Researcher: The target is the UPF0147 protein GXO28_07170 from Methanopyri: MTDYSQIFEQCRQLLDERIIQDDQIPRNVRRAAKKAIEILEDEGQSPGVRASTAISTLEEVVNDQNTPEYARPVLLQVIAALEQVRDEV

The starting binder is a nanobody: QVQLQESGGGLVQAGDSLRLSCAASGRVFSILIMGWFRQAPGKEREFVAGIEWLTGSTHYADFVKGRFTISRDNVKNTVYLQMNSLKPEDTAVYYCAADKNGYGRYVPSAFNYWGQGTQVTVSS

In silico complex, binder last:
Amino acid sequence: MTDYSQIFEQCRQLLDERIIQDDQIPRNVRRAAKKAIEILEDEGQSPGVRASTAISTLEEVVNDQNTPEYARPVLLQVIAALEQVRDEV
Amino acid sequence: QVQLQESGGGLVQAGDSLRLSCAASGRVFSILIMGWFRQAPGKEREFVAGIEWLTGSTHYADFVKGRFTISRDNVKNTVYLQMNSLKPEDTAVYYCAADKNGYGRYVPSAFNYWGQGTQVTVSS
Repeated sequence: MTDYSQIFEQCRQLLDERIIQDDQIPRNVRRAAKKAIEILEDEGQSPGVRASTAISTLEEVVNDQNTPEYARPVLLQVIAALEQVRDEV
Repeated sequence: QVQLQESGGGLVQAGDSLRLSCAASGRVFSILIMGWFRQAPGKEREFVAGIEWLTGSTHYADFVKGRFTISRDNVKNTVYLQMNSLKPEDTAVYYCAADKNGYGRYVPSAFNYWGQGTQVTVSS
């Protein structure tokens, strides 16, 4: 049984610290991270739906030409962690 | 603002096992990758093993050849290096490191935070 709530909280903390709080990251990328957090916090949806929807949101910006190179590994690791939740629930 | 504390080093004989630990404190939720490096006298610091904090994916230097295993405990914010089948050439100071930027490069210049190191000595 996967502890999805711990994984979602770790993803939220990483997105907040490394993406949202960094003013050098373009607004569209920071906005996508905020939206992903809101999706993960929506307890009215199943963990699988929350993970899938957050992945789709982050994928919109991970390869954006204006996304700083140092931000891409953060986004990719969050996506990979959410894929683990999606695949196990 | 991450602090790293290694432990578990010591003197052992060839063929023995050791387990190193690295406890992280401070802003640990900002860690993307942790790893182990080692430095023998007169040599450059070299990569041993790394682990992605969130996913648990691991990477090893070629010389490890399955003898060492890196693992993590995200509740304790601790990374371990299990070293089996130790050889005299494994003698070195072992350093724990954390990579703030997470480029997937396993070179010393890519890591922002370092422990003080723990000595591992393997006698023949």

How does it sit?

Modeller: All the structures and outcomes here are a model's predictions, plausible but never measured. Numbering runs sequentially along each chain, with no antibody scheme.

The binder's loops rest on target helices. In CDR1, Arg27 forms a salt bridge with target Glu17, Phe29 lies against Gln13 and Glu17, and Leu32 covers Pro73, Val74 and Gln77. CDR2 meets the target from Gln77 to Gln84, and CDR3 reaches Tyr70 and Pro73. The backbones of binder Ser30 and Lys100 hydrogen-bond to target Arg18.

Researcher: Binder Asn101 grazes target Arg18, Tyr70 and Pro73, while Tyr103 rests on the latter two. After Asn101→Tyr and Tyr103→Val, does it bind more or less avidly?

Modeller: Much less avidly, it seems. The variant has no reliable pose. Added bulk at 101 or the lost ring at 103 could be responsible. The start remains the working design.

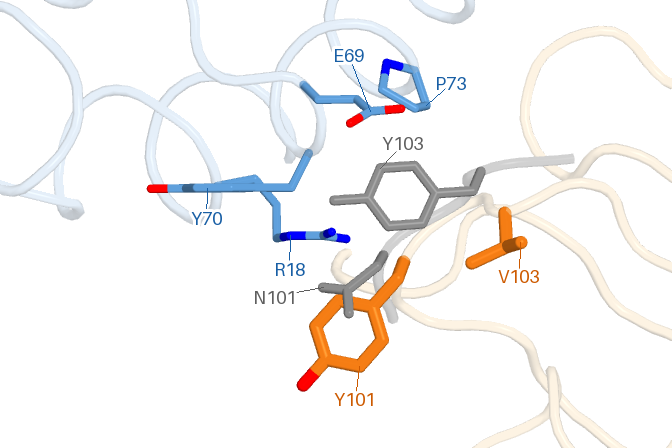
Asn101→Tyr and Tyr103→Val near target Arg18, Glu69, Tyr70 and Pro73, with old side chains gray, new ones orange and target residues blue. Only one of the repeated predictions is pictured each time, with dashes for its possible hydrogen bonds; the discussion ignores those that don't recur across predictions.

Researcher: Leu32 also has a backbone hydrogen bond to target Gln77, alongside its packing. Is Leu32→His worth it?

Modeller: Probably not; binding is predicted to fall sharply, with no convincing placement. A polar ring likely suits the greasy target Pro73 and Val74 poorly.

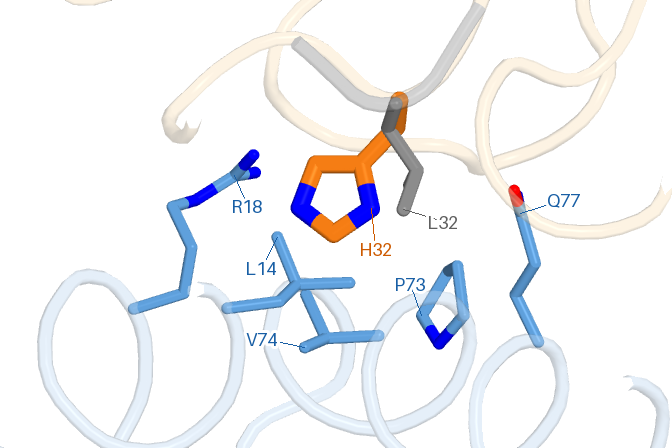
Leu32→His, overlaid near target Leu14, Pro73, Val74 and Gln77.

Researcher: Leu54 contacts target Gln77, Val78 and Ala81, with a backbone hydrogen bond to Gln77. Gly102 brushes target Pro73. Would ordering Leu54→Pro with Gly102→Leu give me a better binder?

Modeller: No, a far worse one is predicted, without a settled pose. Proline shortens the hydrophobic side chain and constrains the backbone, though either swap could be at fault.

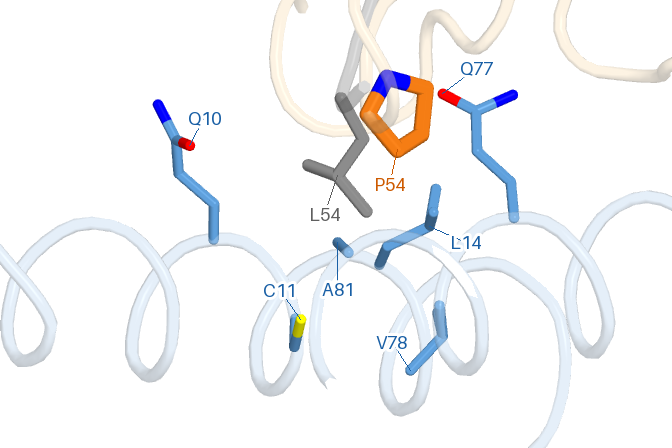
Leu54→Pro, overlaid near target Leu14, Gln77, Val78 and Ala81.

Researcher: Glu52 only skims target Gln77, and Tyr103 lies on target Tyr70 and Pro73. Glu52→Tyr with Tyr103→Asp: keep or toss?

Modeller: Keep; predicted binding improves, and this becomes the working design. Tyr52 lies against target Gln77, while Asp103 hardly reaches its old partners. Binder Thr55 gains packing and a hydrogen bond with Gln77, although the backbone bonds from Leu32, Leu54 and Thr55 go. Closer packing around Gln77 may explain the gain, but neither swap is isolated.

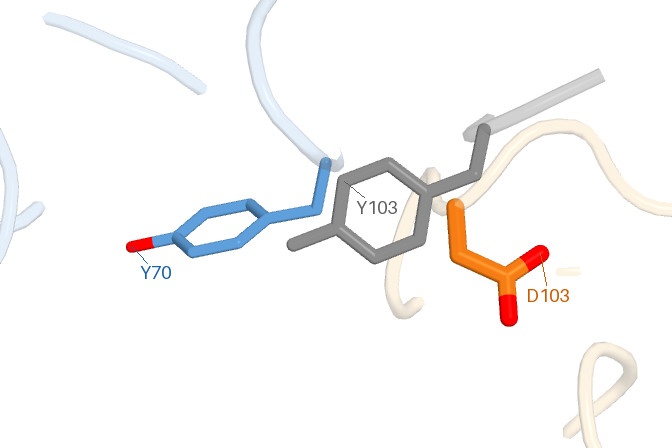
Tyr103→Asp beside target Tyr70, with the designs overlaid.

Researcher: Trp53 now has no steady contact with the target. Does Trp53→Leu make the binder stickier?

Modeller: No, less sticky in the prediction, so Trp53 stays. Leucine makes no steady contact either, but binder Leu32 shifts from target Val74 and Gln77 toward Leu14, and Thr55 trades its Gln77 hydrogen bond for one to Gln84. The effect looks indirect.

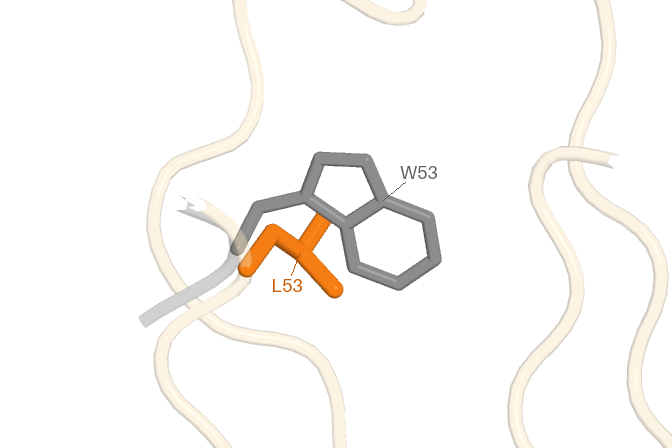
Trp53→Leu, with no target residue close enough to draw.

Researcher: Phe29 leans on target Gln13 and Glu17; Asp103 just reaches target Tyr70 and Pro73. With Phe29→Ile and Asp103→Pro, is binding more or less avid?

Modeller: Far less avid, the model suggests. Ile29 holds only target Gln13 and Pro103 stays peripheral, though binder Ser30 gains a hydrogen bond to target Glu17. Losing the flat ring or stiffening CDR3 might be the cost.

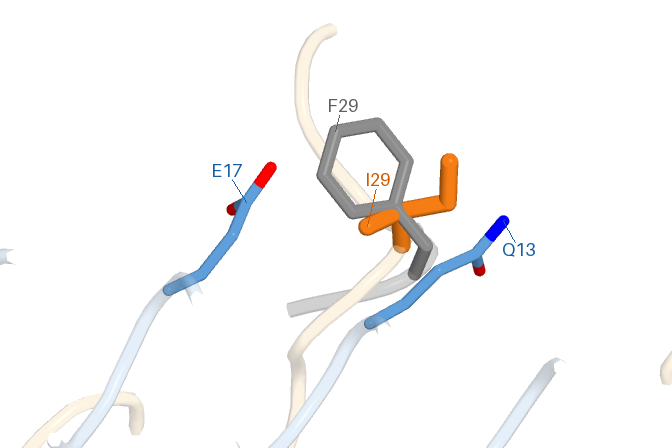
Phe29→Ile beside target Gln13 and Glu17.

Researcher: Leu54 now nestles among target Gln10, Cys11, Gln77, Val78 and Ala81. Gly102 grazes target Arg18, Glu69 and Tyr70. I'm thinking about Leu54→Phe with Gly102→Asp. Worth it?

Modeller: Probably not; a steep drop is predicted, and the pose becomes uncertain. Phenylalanine may be too large for that pocket between helices, or aspartate may be repelled by target Glu69.

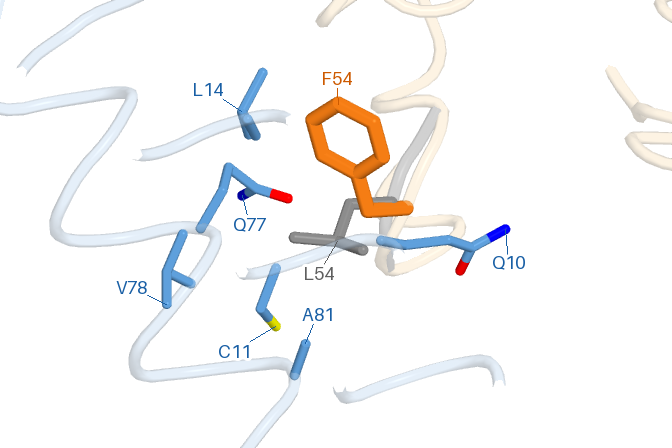
Leu54→Phe, overlaid among target Gln10, Cys11, Leu14, Val78 and Ala81.

Researcher: Phe29 still meets target Gln13 and Glu17, and Trp53 has no steady partner. Would Phe29→His with Trp53→Leu give me a better binder?

Modeller: Yes, a better binder is expected, and both swaps enter the working design. His29 rests on target Gln13 and hydrogen-bonds to it, which phenylalanine's ring cannot do. Leu53 still has no steady contact. Since Trp53→Leu alone was unfavorable, histidine probably drives the gain, though it may depend on the pairing.

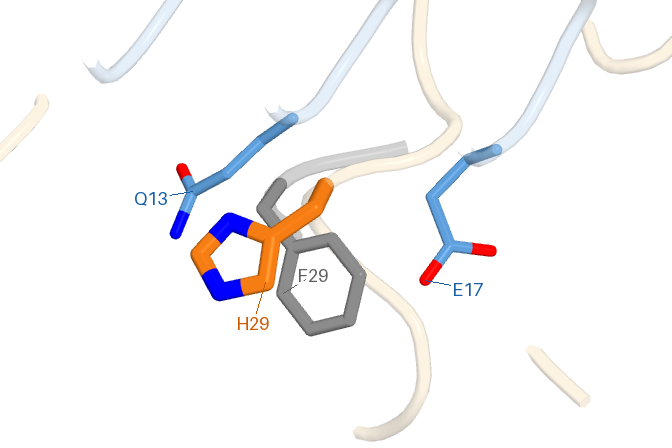
Phe29→His beside target Gln13 and Glu17.

Researcher: With His29 packed and hydrogen-bonded against target Gln13, is His29→Tyr a keep or a toss?

Modeller: Toss; modelled binding worsens greatly. Tyrosine keeps both interactions, so local contacts don't explain it. Elsewhere, binder Asp99 loses a salt bridge with target Arg18, and Leu32 and Thr55 lose their packing against Gln77. The longer side chain may nudge the whole binder.

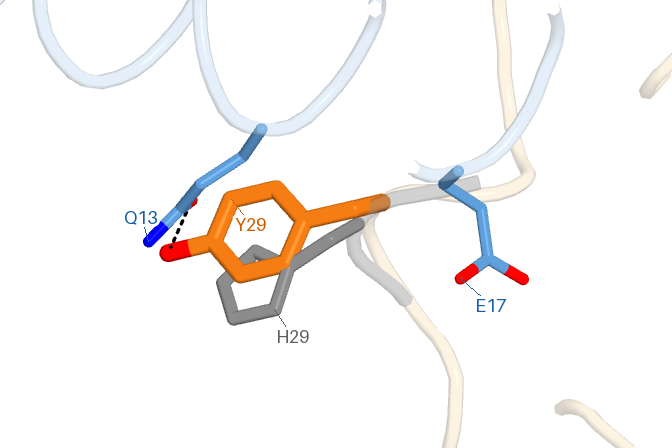
His29→Tyr beside target Gln13 and Glu17.

Researcher: Tyr52 lies against target Gln77. Is the binder stickier with Tyr52→Trp?

Modeller: No, it is predicted to be much less sticky. Tryptophan still meets target Gln77, but binder Leu32 slips off Val74 and Gln77 toward Leu14, and Thr55 loses its Gln77 hydrogen bond. The wider ring probably displaces its neighbors.

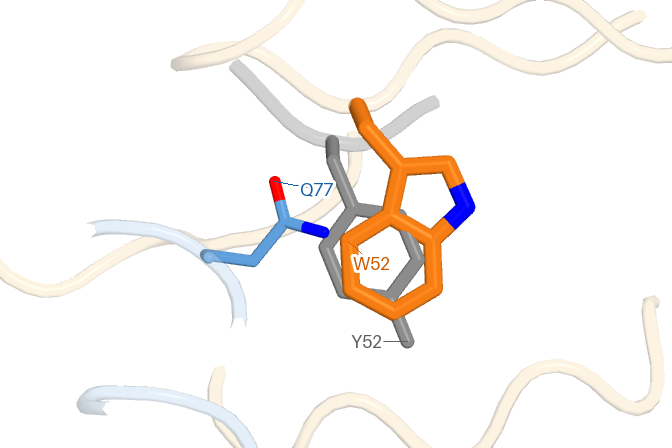
Tyr52→Trp beside target Gln77.

Researcher: Leu54 fills its pocket, while Thr55 hydrogen-bonds to target Gln77 and also lies over Ala80 and Ala81. After Leu54→Lys and Thr55→Ser, more avid or less?

Modeller: Much less avid, it appears, with no dependable pose. Lysine would put a charge in a largely nonpolar pocket, and serine lacks threonine's methyl group for packing. Either could hurt.

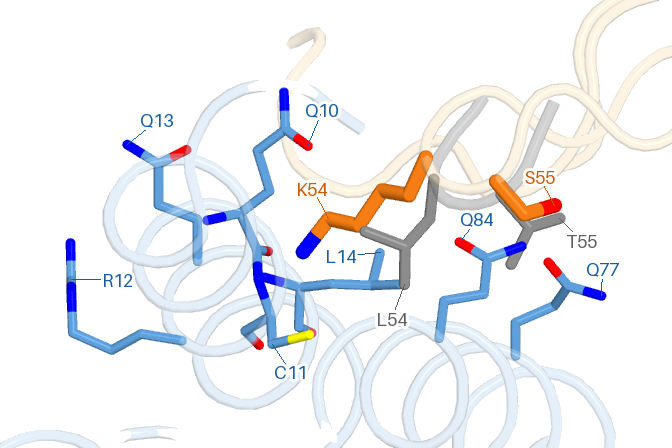
Leu54→Lys and Thr55→Ser, overlaid near target Gln10, Cys11, Leu14, Gln77 and Gln84.

Researcher: Starting from those same contacts, are Leu54→Arg and Thr55→His worth it?

Modeller: Probably not; predicted binding falls a long way, and the model cannot place the binder confidently. Arginine again brings charge to the pocket, and histidine may crowd the small target Ala80 and Ala81.

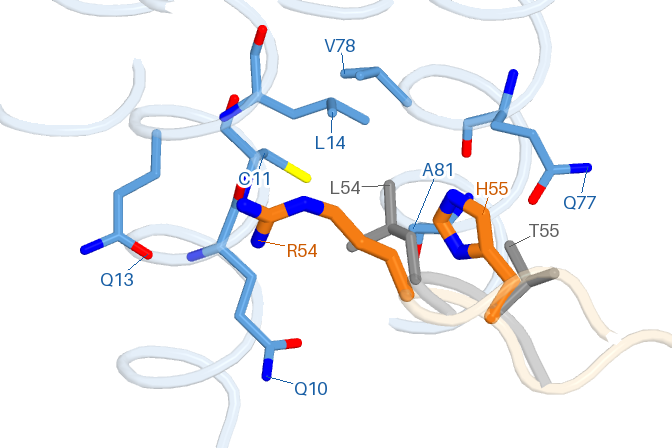
Leu54→Arg and Thr55→His, overlaid near target Cys11, Leu14, Gln77, Val78 and Ala81.

Researcher: Leu54 is still in that pocket, and Gly102 brushes target Arg18 and Tyr70. Would ordering Leu54→Pro with Gly102→Lys improve on what I have?

Modeller: No, expect a far worse binder, with no clear pose. Proline at 54 is common to this and an earlier poor variant, which casts suspicion on it, but lysine near target Arg18 could also be unfavorable.

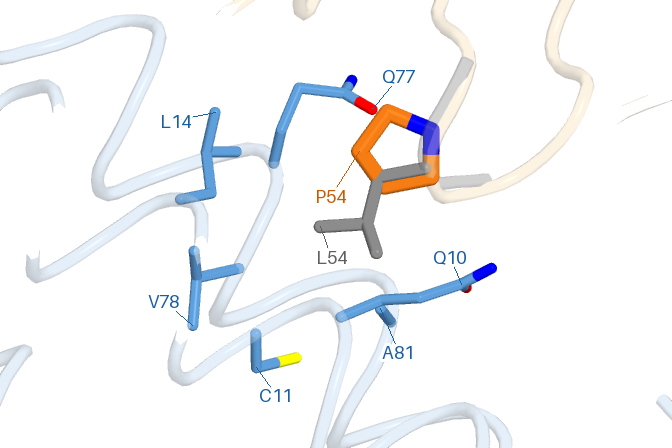
Leu54→Pro, overlaid among target Gln10, Cys11, Leu14, Val78 and Ala81.

Researcher: Ser30 sits against target Glu17, its backbone bonded to Arg18. Leu32 covers target Pro73, Val74 and Gln77. Ser30→Leu with Leu32→Ile: keep or toss?

Modeller: Toss; computed binding is far weaker and the placement is doubtful. Leucine may be too bulky and greasy beside those charged residues, while isoleucine branches nearer the backbone and may fit differently at 32.

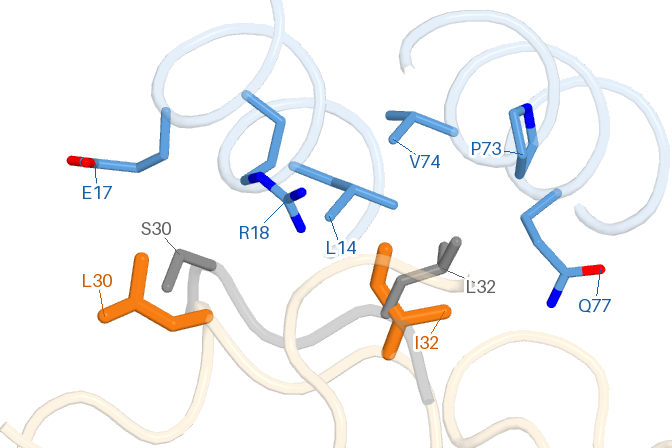
Ser30→Leu and Leu32→Ile near target Glu17, Arg18, Pro73, Val74 and Gln77.

Researcher: From the same spot by target Glu17 and Arg18, does Ser30→Asp alone make the binder stickier?

Modeller: No, far less sticky by prediction. Asp30 only grazes target Arg18, without the backbone bond or the Glu17 contact. Binder Leu32 and Thr55 also loosen their hold on target Gln77. Repulsion from Glu17 may outweigh any attraction to Arg18.

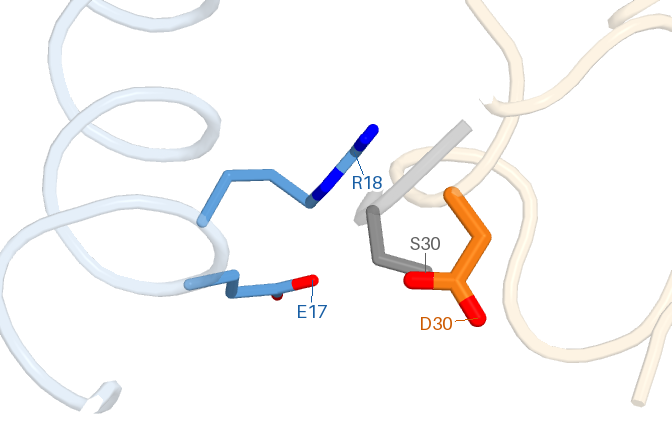
Ser30→Asp beside target Glu17 and Arg18.

Researcher: Leu54 occupies the pocket by target Val78, and Asn101 skims target Arg18 and Tyr70. What do Leu54→Phe and Asn101→Tyr do to the grip?

Modeller: It seems to weaken greatly, and no trustworthy pose emerges. Both swaps appeared in earlier poor variants, so either ring could be too much bulk.

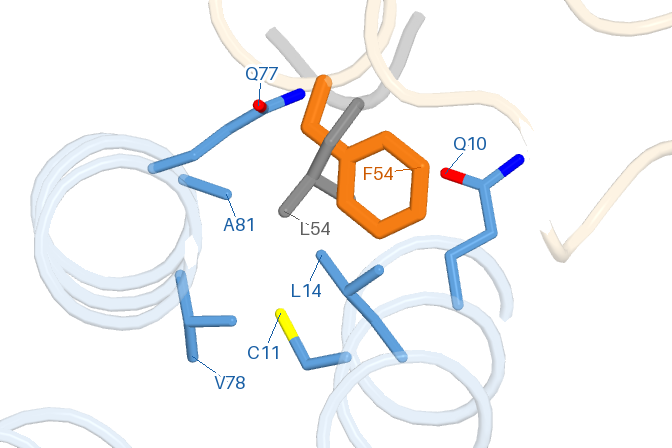
Leu54→Phe among target Gln10, Cys11, Leu14, Val78 and Ala81.

Researcher: Gly102 makes only glancing contact with target Arg18 and Tyr70. Is Gly102→Tyr worth it?

Modeller: Probably, yes. A gain in binding is predicted, and it joins the working design. Tyr102 settles against target Pro73. Aromatic rings pack well on proline, so this likely adds surface that glycine could not supply. The earlier swaps here all came with changes to Leu54 and say little about this position.

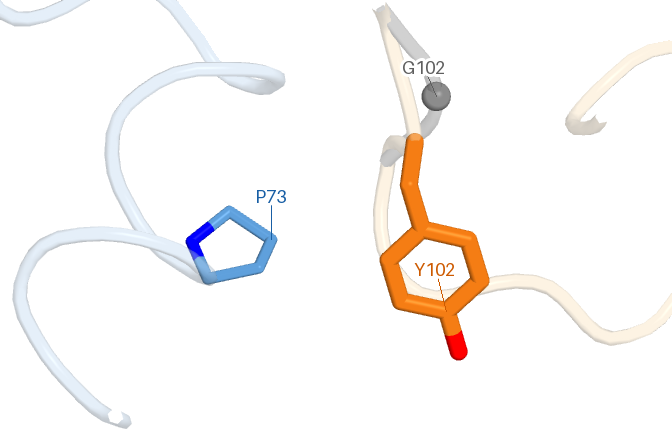
Gly102→Tyr beside target Pro73.

Researcher: Tyr102 now rests on target Pro73. Would Tyr102→His give me a better binder?

Modeller: No, a much worse one is expected, and its pose is unresolved. A smaller, more polar ring may cover the proline poorly. But glycine held a pose with no side chain, so lost packing cannot be the whole explanation.

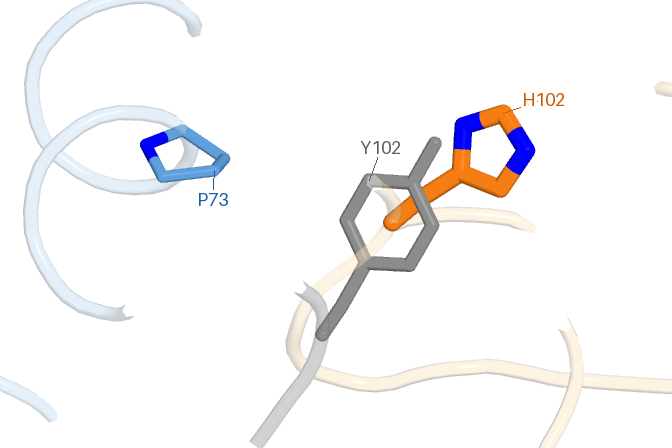
Tyr102→His beside target Pro73.

Researcher: Tyr52 meets target Gln77, and Gly104 just brushes target Pro73. Tyr52→Ile with Gly104→Asp: keep or toss?

Modeller: Toss; predicted binding worsens sharply. Ile52 still touches target Gln77, but Asp104 has no steady partner. Binder Ser30, Leu32 and Leu54 lose target Glu17, Val74 and Leu14, respectively. Either swap might unsettle the loops.

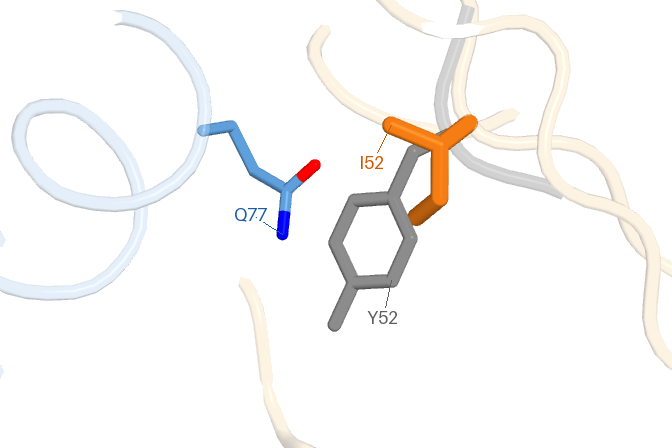
Tyr52→Ile beside target Gln77.

Researcher: Which design comes out best overall?

Modeller: The one carrying Phe29→His, Glu52→Tyr, Trp53→Leu, Gly102→Tyr and Tyr103→Asp. It is predicted to bind far better than the start, with a confidently modelled interface: QVQLQESGGGLVQAGDSLRLSCAASGRVHSILIMGWFRQAPGKEREFVAGIYLLTGSTHYADFVKGRFTISRDNVKNTVYLQMNSLKPEDTAVYYCAADKNYDGRYVPSAFNYWGQGTQVTVSS

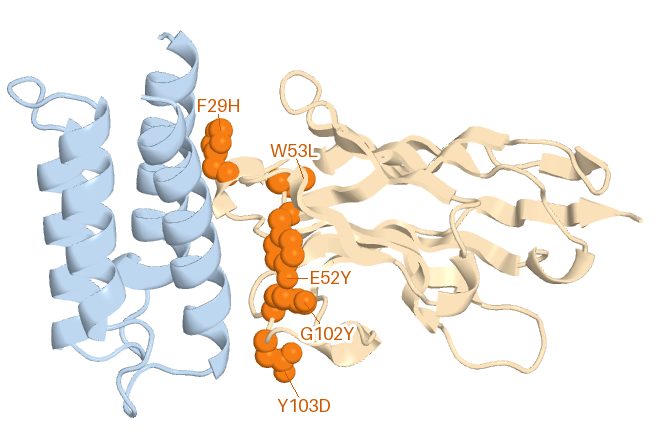
The final complex, with the target pale blue, the binder pale orange and side chains that differ from the start as orange spheres.

Researcher: So what does this target want from a binder?

Modeller: The predictions favor a hydrophobic center with polar edges. Binder Leu54 fills the pocket lined by target Gln10, Cys11, Leu14, Gln77, Val78 and Ala81, and Leu32 covers Pro73, Val74 and Gln77. Leucine looks the safest choice at both, although 54 is never changed alone. Binder Tyr52 and Thr55 close around target Gln77, with threonine supplying a hydrogen bond, and Tyr102 lays its ring on target Pro73.

At the edge, they favor a compact hydrogen-bonding ring at binder position 29 for target Gln13, and a small, neutral Ser30 by target Glu17. Target Arg18 takes a salt bridge from binder Asp99 and backbone bonds from Ser30 and Lys100.

They argue against charge, proline or phenylalanine at 54, histidine at 32 or 102, and aspartate at 30. Avoid oversized rings too: tyrosine at 29 and tryptophan at 52 keep their local contacts, yet appear to pull the binder's neighboring residues off target Gln77.